The binder covered a patch of beta strands and neighbouring loops on a YdhG-like domain-containing protein from Geodermatophilaceae, a surface that mixed aromatic and charged side chains with several glycines. An 88-residue minibinder, it met this patch with its second and third helices. Nothing here was measured: every structure and outcome was computed.

Target sequence: MDETWDALLAALPPATADLVRAPDALVRGADPDVVRVVWPHQRTVGYGLDVYDRHLDLGFNRGAALVADGLDGGLLAGTGRSFRKVAVRSADVLADVRLPALLRAARAE

Starting binder sequence: ESLLDILLKILKYIKDDDLRSEVKFIIRQFMSGKVDIEKAKDILLDIEELGKQVKKVFDKEGKDPKKVMDLIEDFKDLLRKEYGIKPN

Co-folded model of the target and the binder:
Amino acid sequence: MDETWDALLAALPPATADLVRAPDALVRGADPDVVRVVWPHQRTVGYGLDVYDRHLDLGFNRGAALVADGLDGGLLAGTGRSFRKVAVRSADVLADVRLPALLRAARAE
Amino acid sequence: ESLLDILLKILKYIKDDDLRSEVKFIIRQFMSGKVDIEKAKDILLDIEELGKQVKKVFDKEGKDPKKVMDLIEDFKDLLRKEYGIKPN
């Protein structure tokens, strides 16, 4: 029973709710062991998905290392010690071949 | 006042997307799993870097960072106290 996932999606504009499903599927497809912990009031998923009204950020907890190793293809942004994110504003980013490669590189780390 | 309460207050004062994403990353560390002393030490380093970036961004925006920096120090103090981490 994934009541918190349903609550997150119900609070979003329909287009954004549709957009959220594909990055979640990509993350879980790349790492079947990942647990989807949702905090709907914070509009965040524990593996690093942050949801806004018109876009979402797909997070990479060790993203700075991926950038330093040249593995992100220019997709990652952020300024912290380790955390980076990819902004997903439309389905075009989800079709970008660099994204599956980035997800594979993140899992290897 | 809890560690999460302080982080949510910090978030109220930050508009910059990268800074906001970093605060949410720190929030997720407390929400996604158990935080032991070693993880708390990592979080302390992350919040210290956040403080540096807040000063840099607020300077660029012409804003006074004092309120946010005070909240960052409150967070660091509480984090050290709750996990028995010695002051720096």

With the starting design as the baseline, changing binder Asp42 to Ala lowered predicted affinity. This helix 3 residue made a backbone hydrogen bond to target Arg81, and alanine kept it, so the contacts did not explain the loss. Removing a negative charge near that arginine may have mattered.

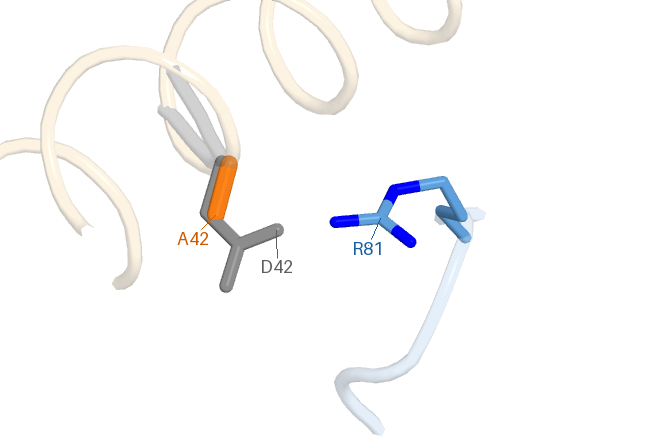
Binder Asp42 to Ala beside target Arg81, with the old side chain in gray, the new one in orange and the target in blue. Each close-up shows one of several predicted models, with close polar atoms joined by dashes; the text follows the consensus of the predictions, so the two can differ.

Predicted binding after Arg28 to His was greatly reduced. From helix 2, the arginine had formed a salt bridge with target Asp50, hydrogen-bonded to Thr44 and lain against Gly46, Gly48 and Phe83. The mutant could not be placed reliably on the target. Histidine, shorter and mostly neutral, probably supplied neither the reach nor the charge.

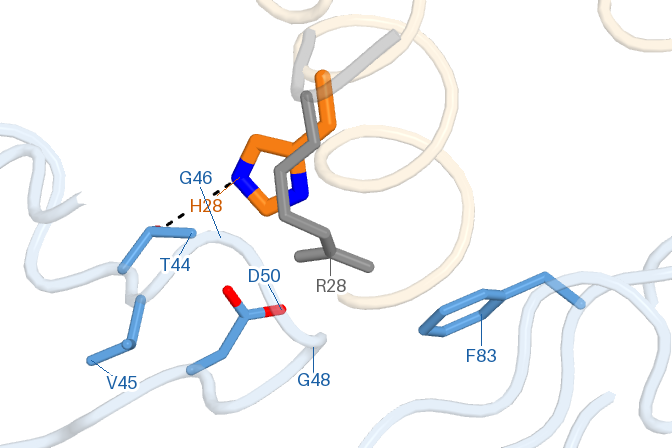
Binder Arg28 to His near target Thr44, Gly46, Gly48, Asp50 and Phe83.

Given Ser21 to Phe, the binder was expected to fall far short of the starting design. The small helix 2 serine had rested against target Lys85 and hydrogen-bonded to it. No dependable complex emerged with phenylalanine, whose ring could not make that bond and may have been too bulky for the space.

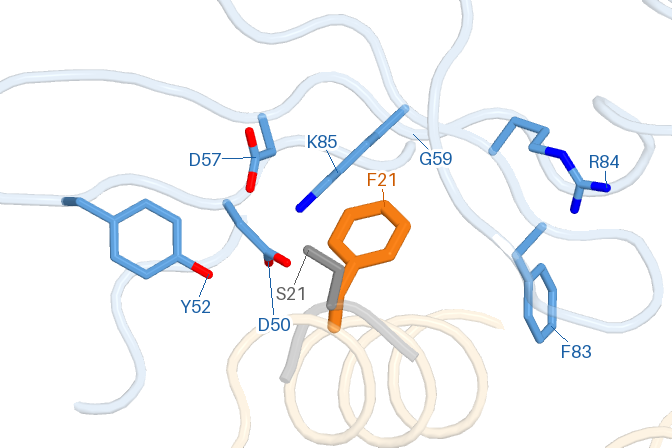
Binder Ser21 to Phe among target Tyr52, Asp57, Phe83 and Lys85.

The Gln53 to Tyr mutant was predicted to bind more weakly than the starting design. Either side chain on helix 3 touched target Thr79, but with tyrosine present, binder Glu49 lost its contact with target Gly80. The ring gained no new partner and perhaps nudged the helix away from this loop.

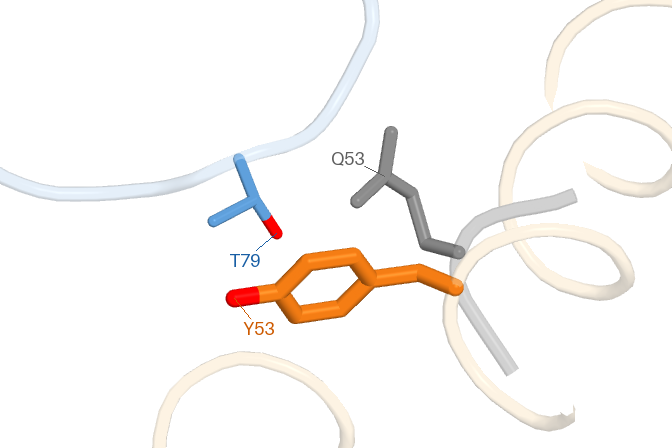
Binder Gln53 to Tyr next to target Thr79.

The binder with Asp18 to Met was computed to underperform the starting design by a wide margin. On helix 2, aspartate had formed a salt bridge with target Lys85 while sitting against Gly78 and Thr79. Methionine left the binding mode unresolved, plausibly because a longer, uncharged chain could not pair with the lysine.

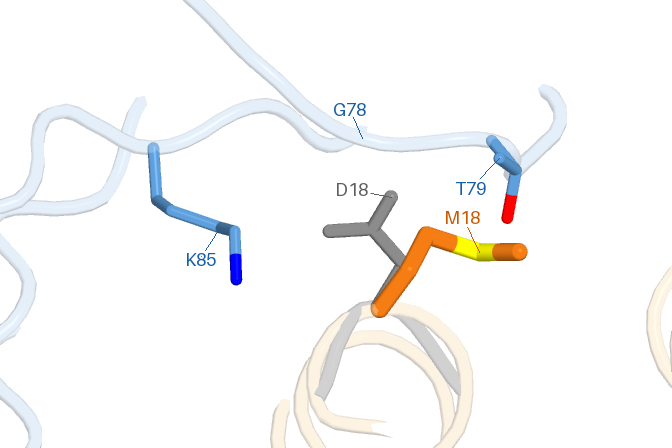
Binder Asp18 to Met, overlaid on the earlier design's pose, with target Gly78, Thr79 and Lys85.

Against the same baseline, Glu22 to Thr sharply lowered predicted affinity. This helix 2 glutamate had only grazed target Gly80, Arg81 and Phe83, yet the mutant had no convincing placement. Such light contacts did not account for the drop, although longer-range attraction to Arg81 might have contributed.

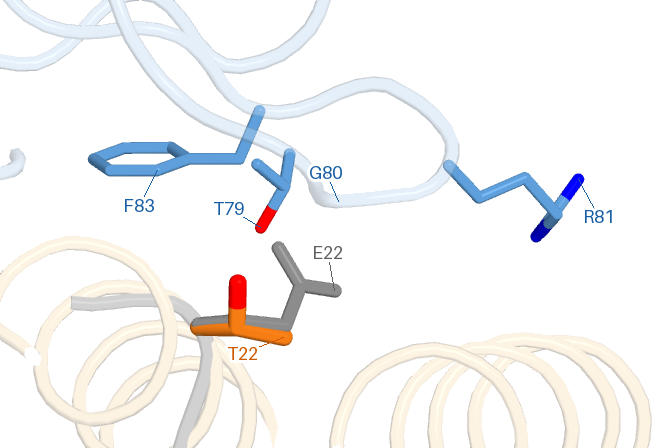
Binder Glu22 to Thr facing target Thr79, Gly80, Arg81 and Phe83.

Modelled binding after Glu22 to Ser was also much reduced. Again no trustworthy complex formed. Serine lacked the branching that can make threonine awkward in a helix, so the likelier common cause was the loss of glutamate's charge or length beside the target's Arg81 loop.

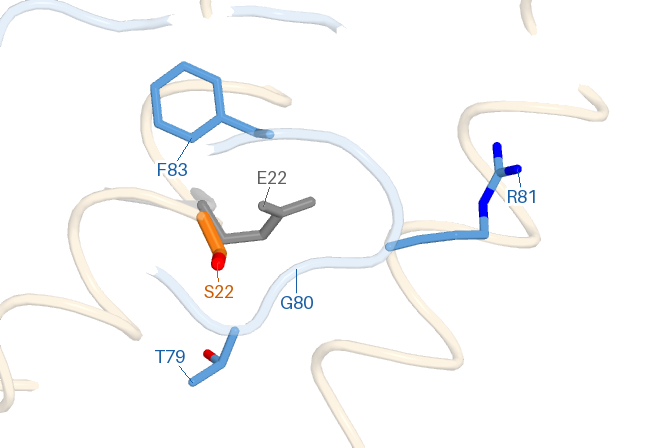
Binder Glu22 to Ser with target Thr79, Gly80, Arg81 and Phe83.

Given Met31 to Leu together with Asp46 to Trp, the mutant was expected to trail the starting design badly. Met31 on helix 2 had leaned on target Trp39 and Gln42, while Asp46 on helix 3 had formed a salt bridge with target Arg81. The mutant's position on the target was uncertain. Trading an ion pair for a bulky ring was a plausible cause, but neither substitution was tested alone.

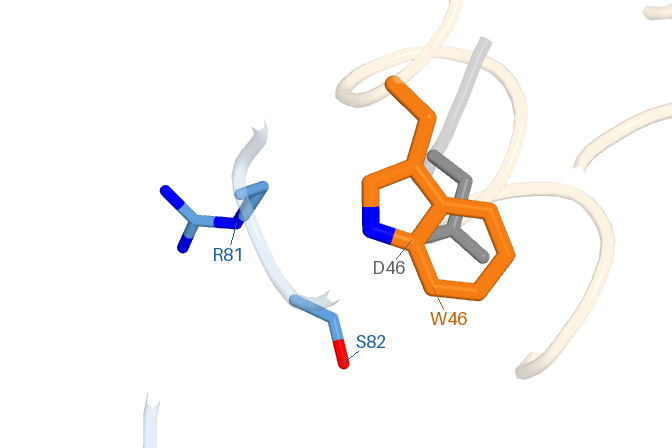
Binder Asp46 to Trp beside target Arg81 and Ser82.

The Arg28 to Gly mutant was predicted to show far weaker binding than the starting design. It removed the whole side chain that had linked target Thr44 and Asp50, and no clear binding mode remained. Glycine's flexibility may also have loosened helix 2.

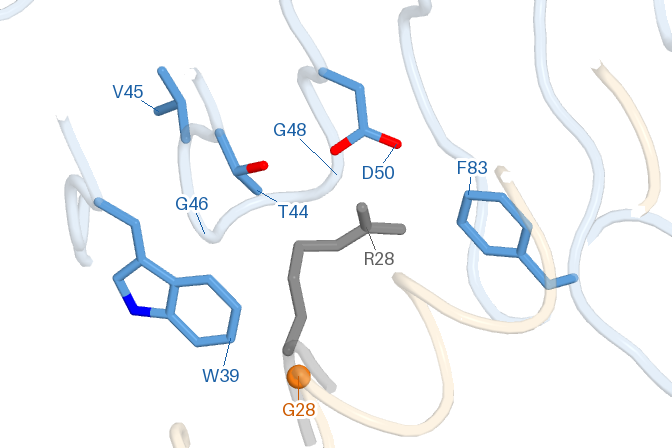
Binder Arg28 to Gly near target Trp39, Thr44, Asp50 and Phe83.

The binder with Arg28 to Val likewise fell far behind the starting design in predicted binding. Valine offered nonpolar surface but nothing to bond with target Thr44 or Asp50, and the complex stayed poorly defined. Together with histidine and glycine, it suggested that this site needed a long, positively charged side chain.

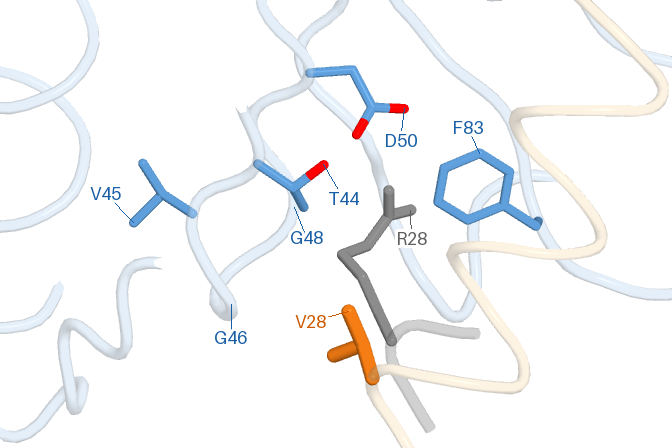
Binder Arg28 to Val opposite target Thr44, Gly46, Gly48 and Asp50.

With the starting design still the baseline, Lys24 to Arg raised predicted affinity. The helix 2 lysine had touched target Asp50 and hydrogen-bonded to Tyr52. Arginine lay against both, formed a salt bridge with Asp50 and hydrogen-bonded to the target backbone at Gln42 and Arg43. Its broad guanidinium group apparently let the same charge engage more partners. This mutant became the best design so far.

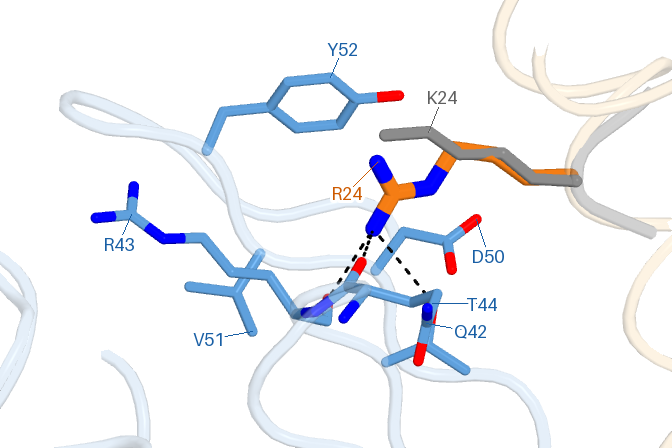
Binder Lys24 to Arg among target Gln42, Arg43, Asp50 and Tyr52.

Predicted binding after Phe25 to Trp was about unchanged from the best design so far. On helix 2, phenylalanine had rested on target Asn61 and Phe83, whereas tryptophan stayed on Phe83 and hydrogen-bonded to Asn61. Binder Arg24 gained a hydrogen bond to target Tyr52, but binder Ser21 lost one to target Asp57 and binder Arg28 left target Phe83. Gains and losses seemed to cancel, and Phe25 was kept.

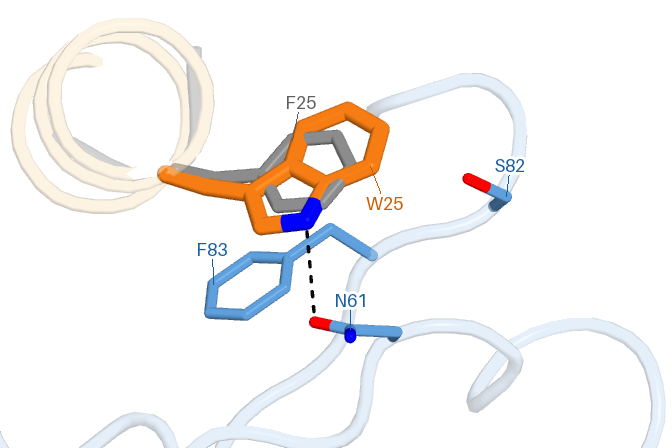
Binder Phe25 to Trp beside target Asn61, Ser82 and Phe83.

Given Asp18 to Glu, the mutant was expected to fall short of the best design so far. The salt bridge to target Lys85 survived, but the contact with Gly78 did not. Set beside the larger loss with methionine, this suggested that charge mattered here and that the shorter acid fitted the loop better.

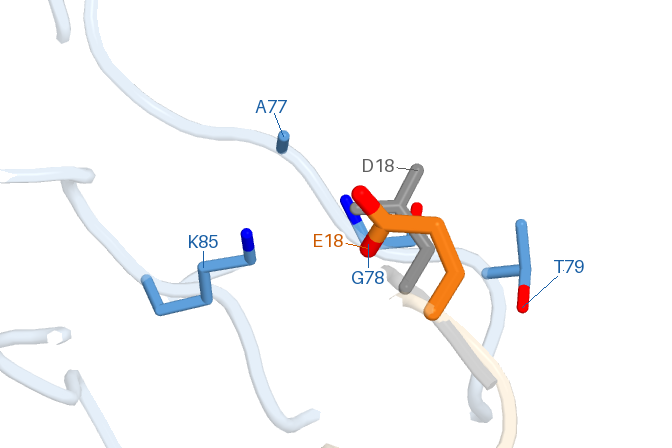
Binder Asp18 to Glu with target Ala77, Gly78, Thr79 and Lys85.

The Arg20 to Leu mutant was predicted to bind more strongly than the best design so far. Both residues merely brushed target Tyr52, and binder Ser21 lost its hydrogen bond to target Asp57, so the contacts gave no explanation. Removing a positive charge one turn from binder Arg24 may have steadied helix 2. Leu20 was carried forward.

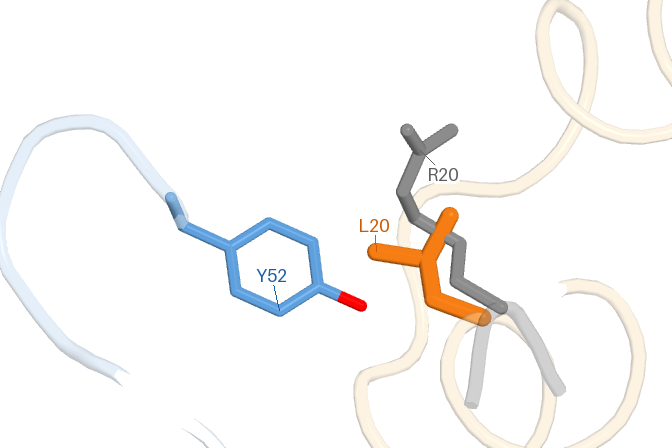
Binder Arg20 to Leu next to target Tyr52.

The binder with Asp17 to Glu and Ser32 to Leu was computed to outbind the best design so far. At one end of helix 2, Glu17 preserved the salt bridge with target Arg89. At the other, Leu32 settled against target Trp39 and Gly46, where serine had scarcely reached Trp39. Binder Arg28 also regained a hydrogen bond to target Thr44 that had lapsed since the start. Added nonpolar contact was a plausible benefit, but the substitutions were not separated, and both were kept.

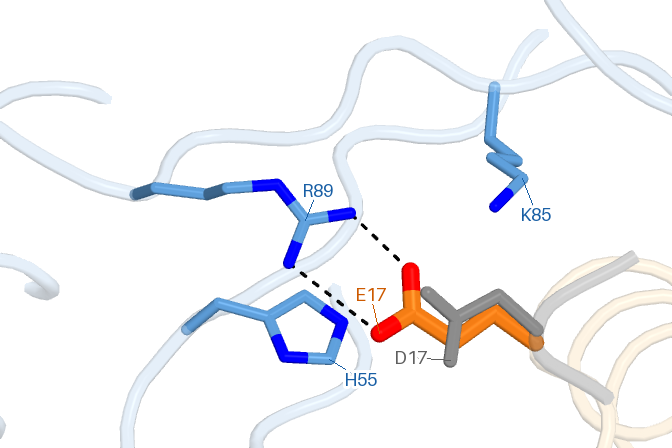
Binder Asp17 to Glu near target His55, Lys85 and Arg89.

With this new design as the baseline, repeating Glu22 to Thr greatly lowered predicted affinity. This time the complex could be modelled, and threonine skimmed only target Gly80, no longer Arg81 or Phe83. Binder Asp18 gained contact with target Thr79, and binder Ser21 with target Asp57 and Phe83, but these did not compensate, again pointing to glutamate's charge or reach.

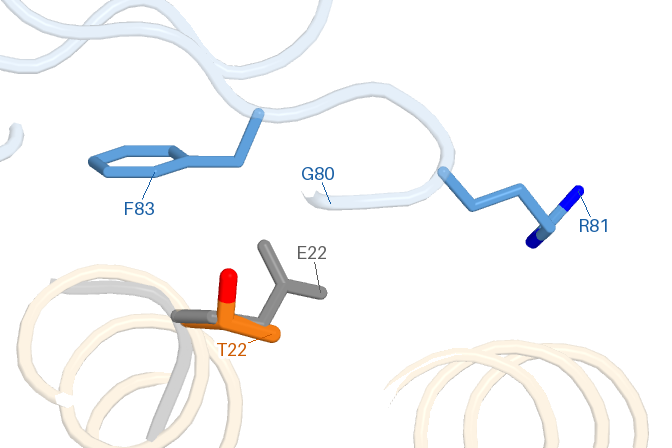
Binder Glu22 to Thr beside target Gly80, Arg81 and Phe83.

Predicted binding after Glu22 to Asn with Leu45 to Gly was far below that of the best design so far. Neutral Asn22 made only glancing contact with target Thr79, Gly80 and Phe83. Gly45 gave up most of leucine's contact with target Arg81 and may have destabilized helix 3. Either substitution, or both, could have caused the loss.

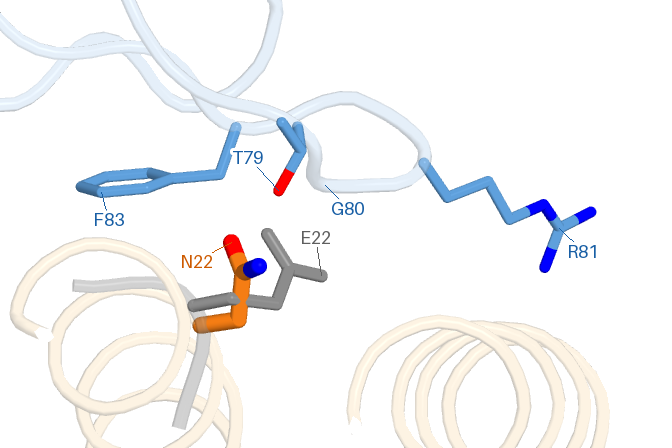
Binder Glu22 to Asn facing target Thr79, Gly80, Arg81 and Phe83.

Given Leu20 to Met, the mutant was expected to roughly equal the best design so far. Methionine lay against target Tyr52, which leucine had hardly reached, yet the closer contact brought no clear benefit. Either uncharged, helix-friendly residue seemed acceptable, and Leu20 stayed.

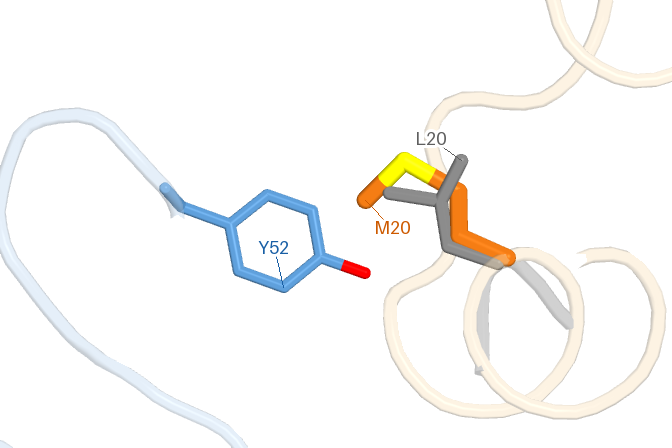
Binder Leu20 to Met beside target Tyr52.

The best design overall combined Asp17 to Glu, Arg20 to Leu, Lys24 to Arg and Ser32 to Leu. It was predicted to bind far better than the starting design, and its interface was modelled with confidence.

Final binder sequence: ESLLDILLKILKYIKDEDLLSEVRFIIRQFMLGKVDIEKAKDILLDIEELGKQVKKVFDKEGKDPKKVMDLIEDFKDLLRKEYGIKPN

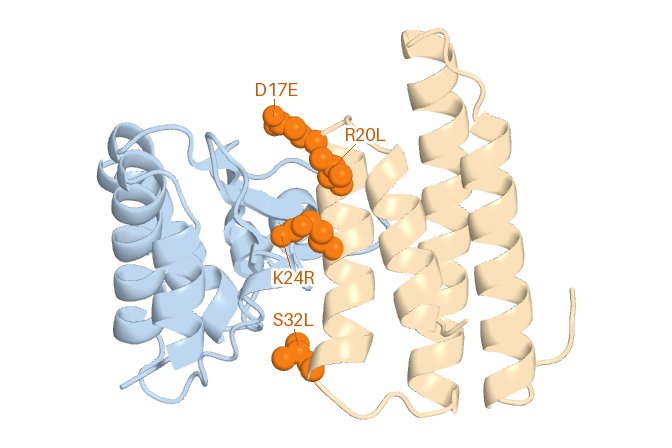
The whole final complex, with the target in pale blue, the binder in pale orange and the side chains that differ from the start as orange spheres.

The predictions favored a binder whose helix 2 matched the target's charges. Arginines at binder positions 24 and 28 shared target Asp50 and hydrogen-bonded to the nearby strand, while an acid at 17 met target Arg89 and aspartate at 18 met target Lys85. Glutamate was strongly preferred at 22 despite its sparse contacts. Around these, the favored binder had a small serine at 21, leucine or methionine at 20, an aromatic ring at 25 against target Phe83, and nonpolar residues at 31 and 32 against target Trp39. On helix 3, binder Asp42, Leu45, Asp46 and Glu49 surrounded target Arg81, with binder Gln53 beside target Thr79.

The predictions argued against shorter, neutral replacements for binder Arg28 or Glu22, against removing the charge of Asp18 or Asp42, and against lengthening Asp18 or placing aromatic rings at 21 or 53. They favored keeping the acids facing target Arg81 and Lys85, even where a side chain appeared to touch very little.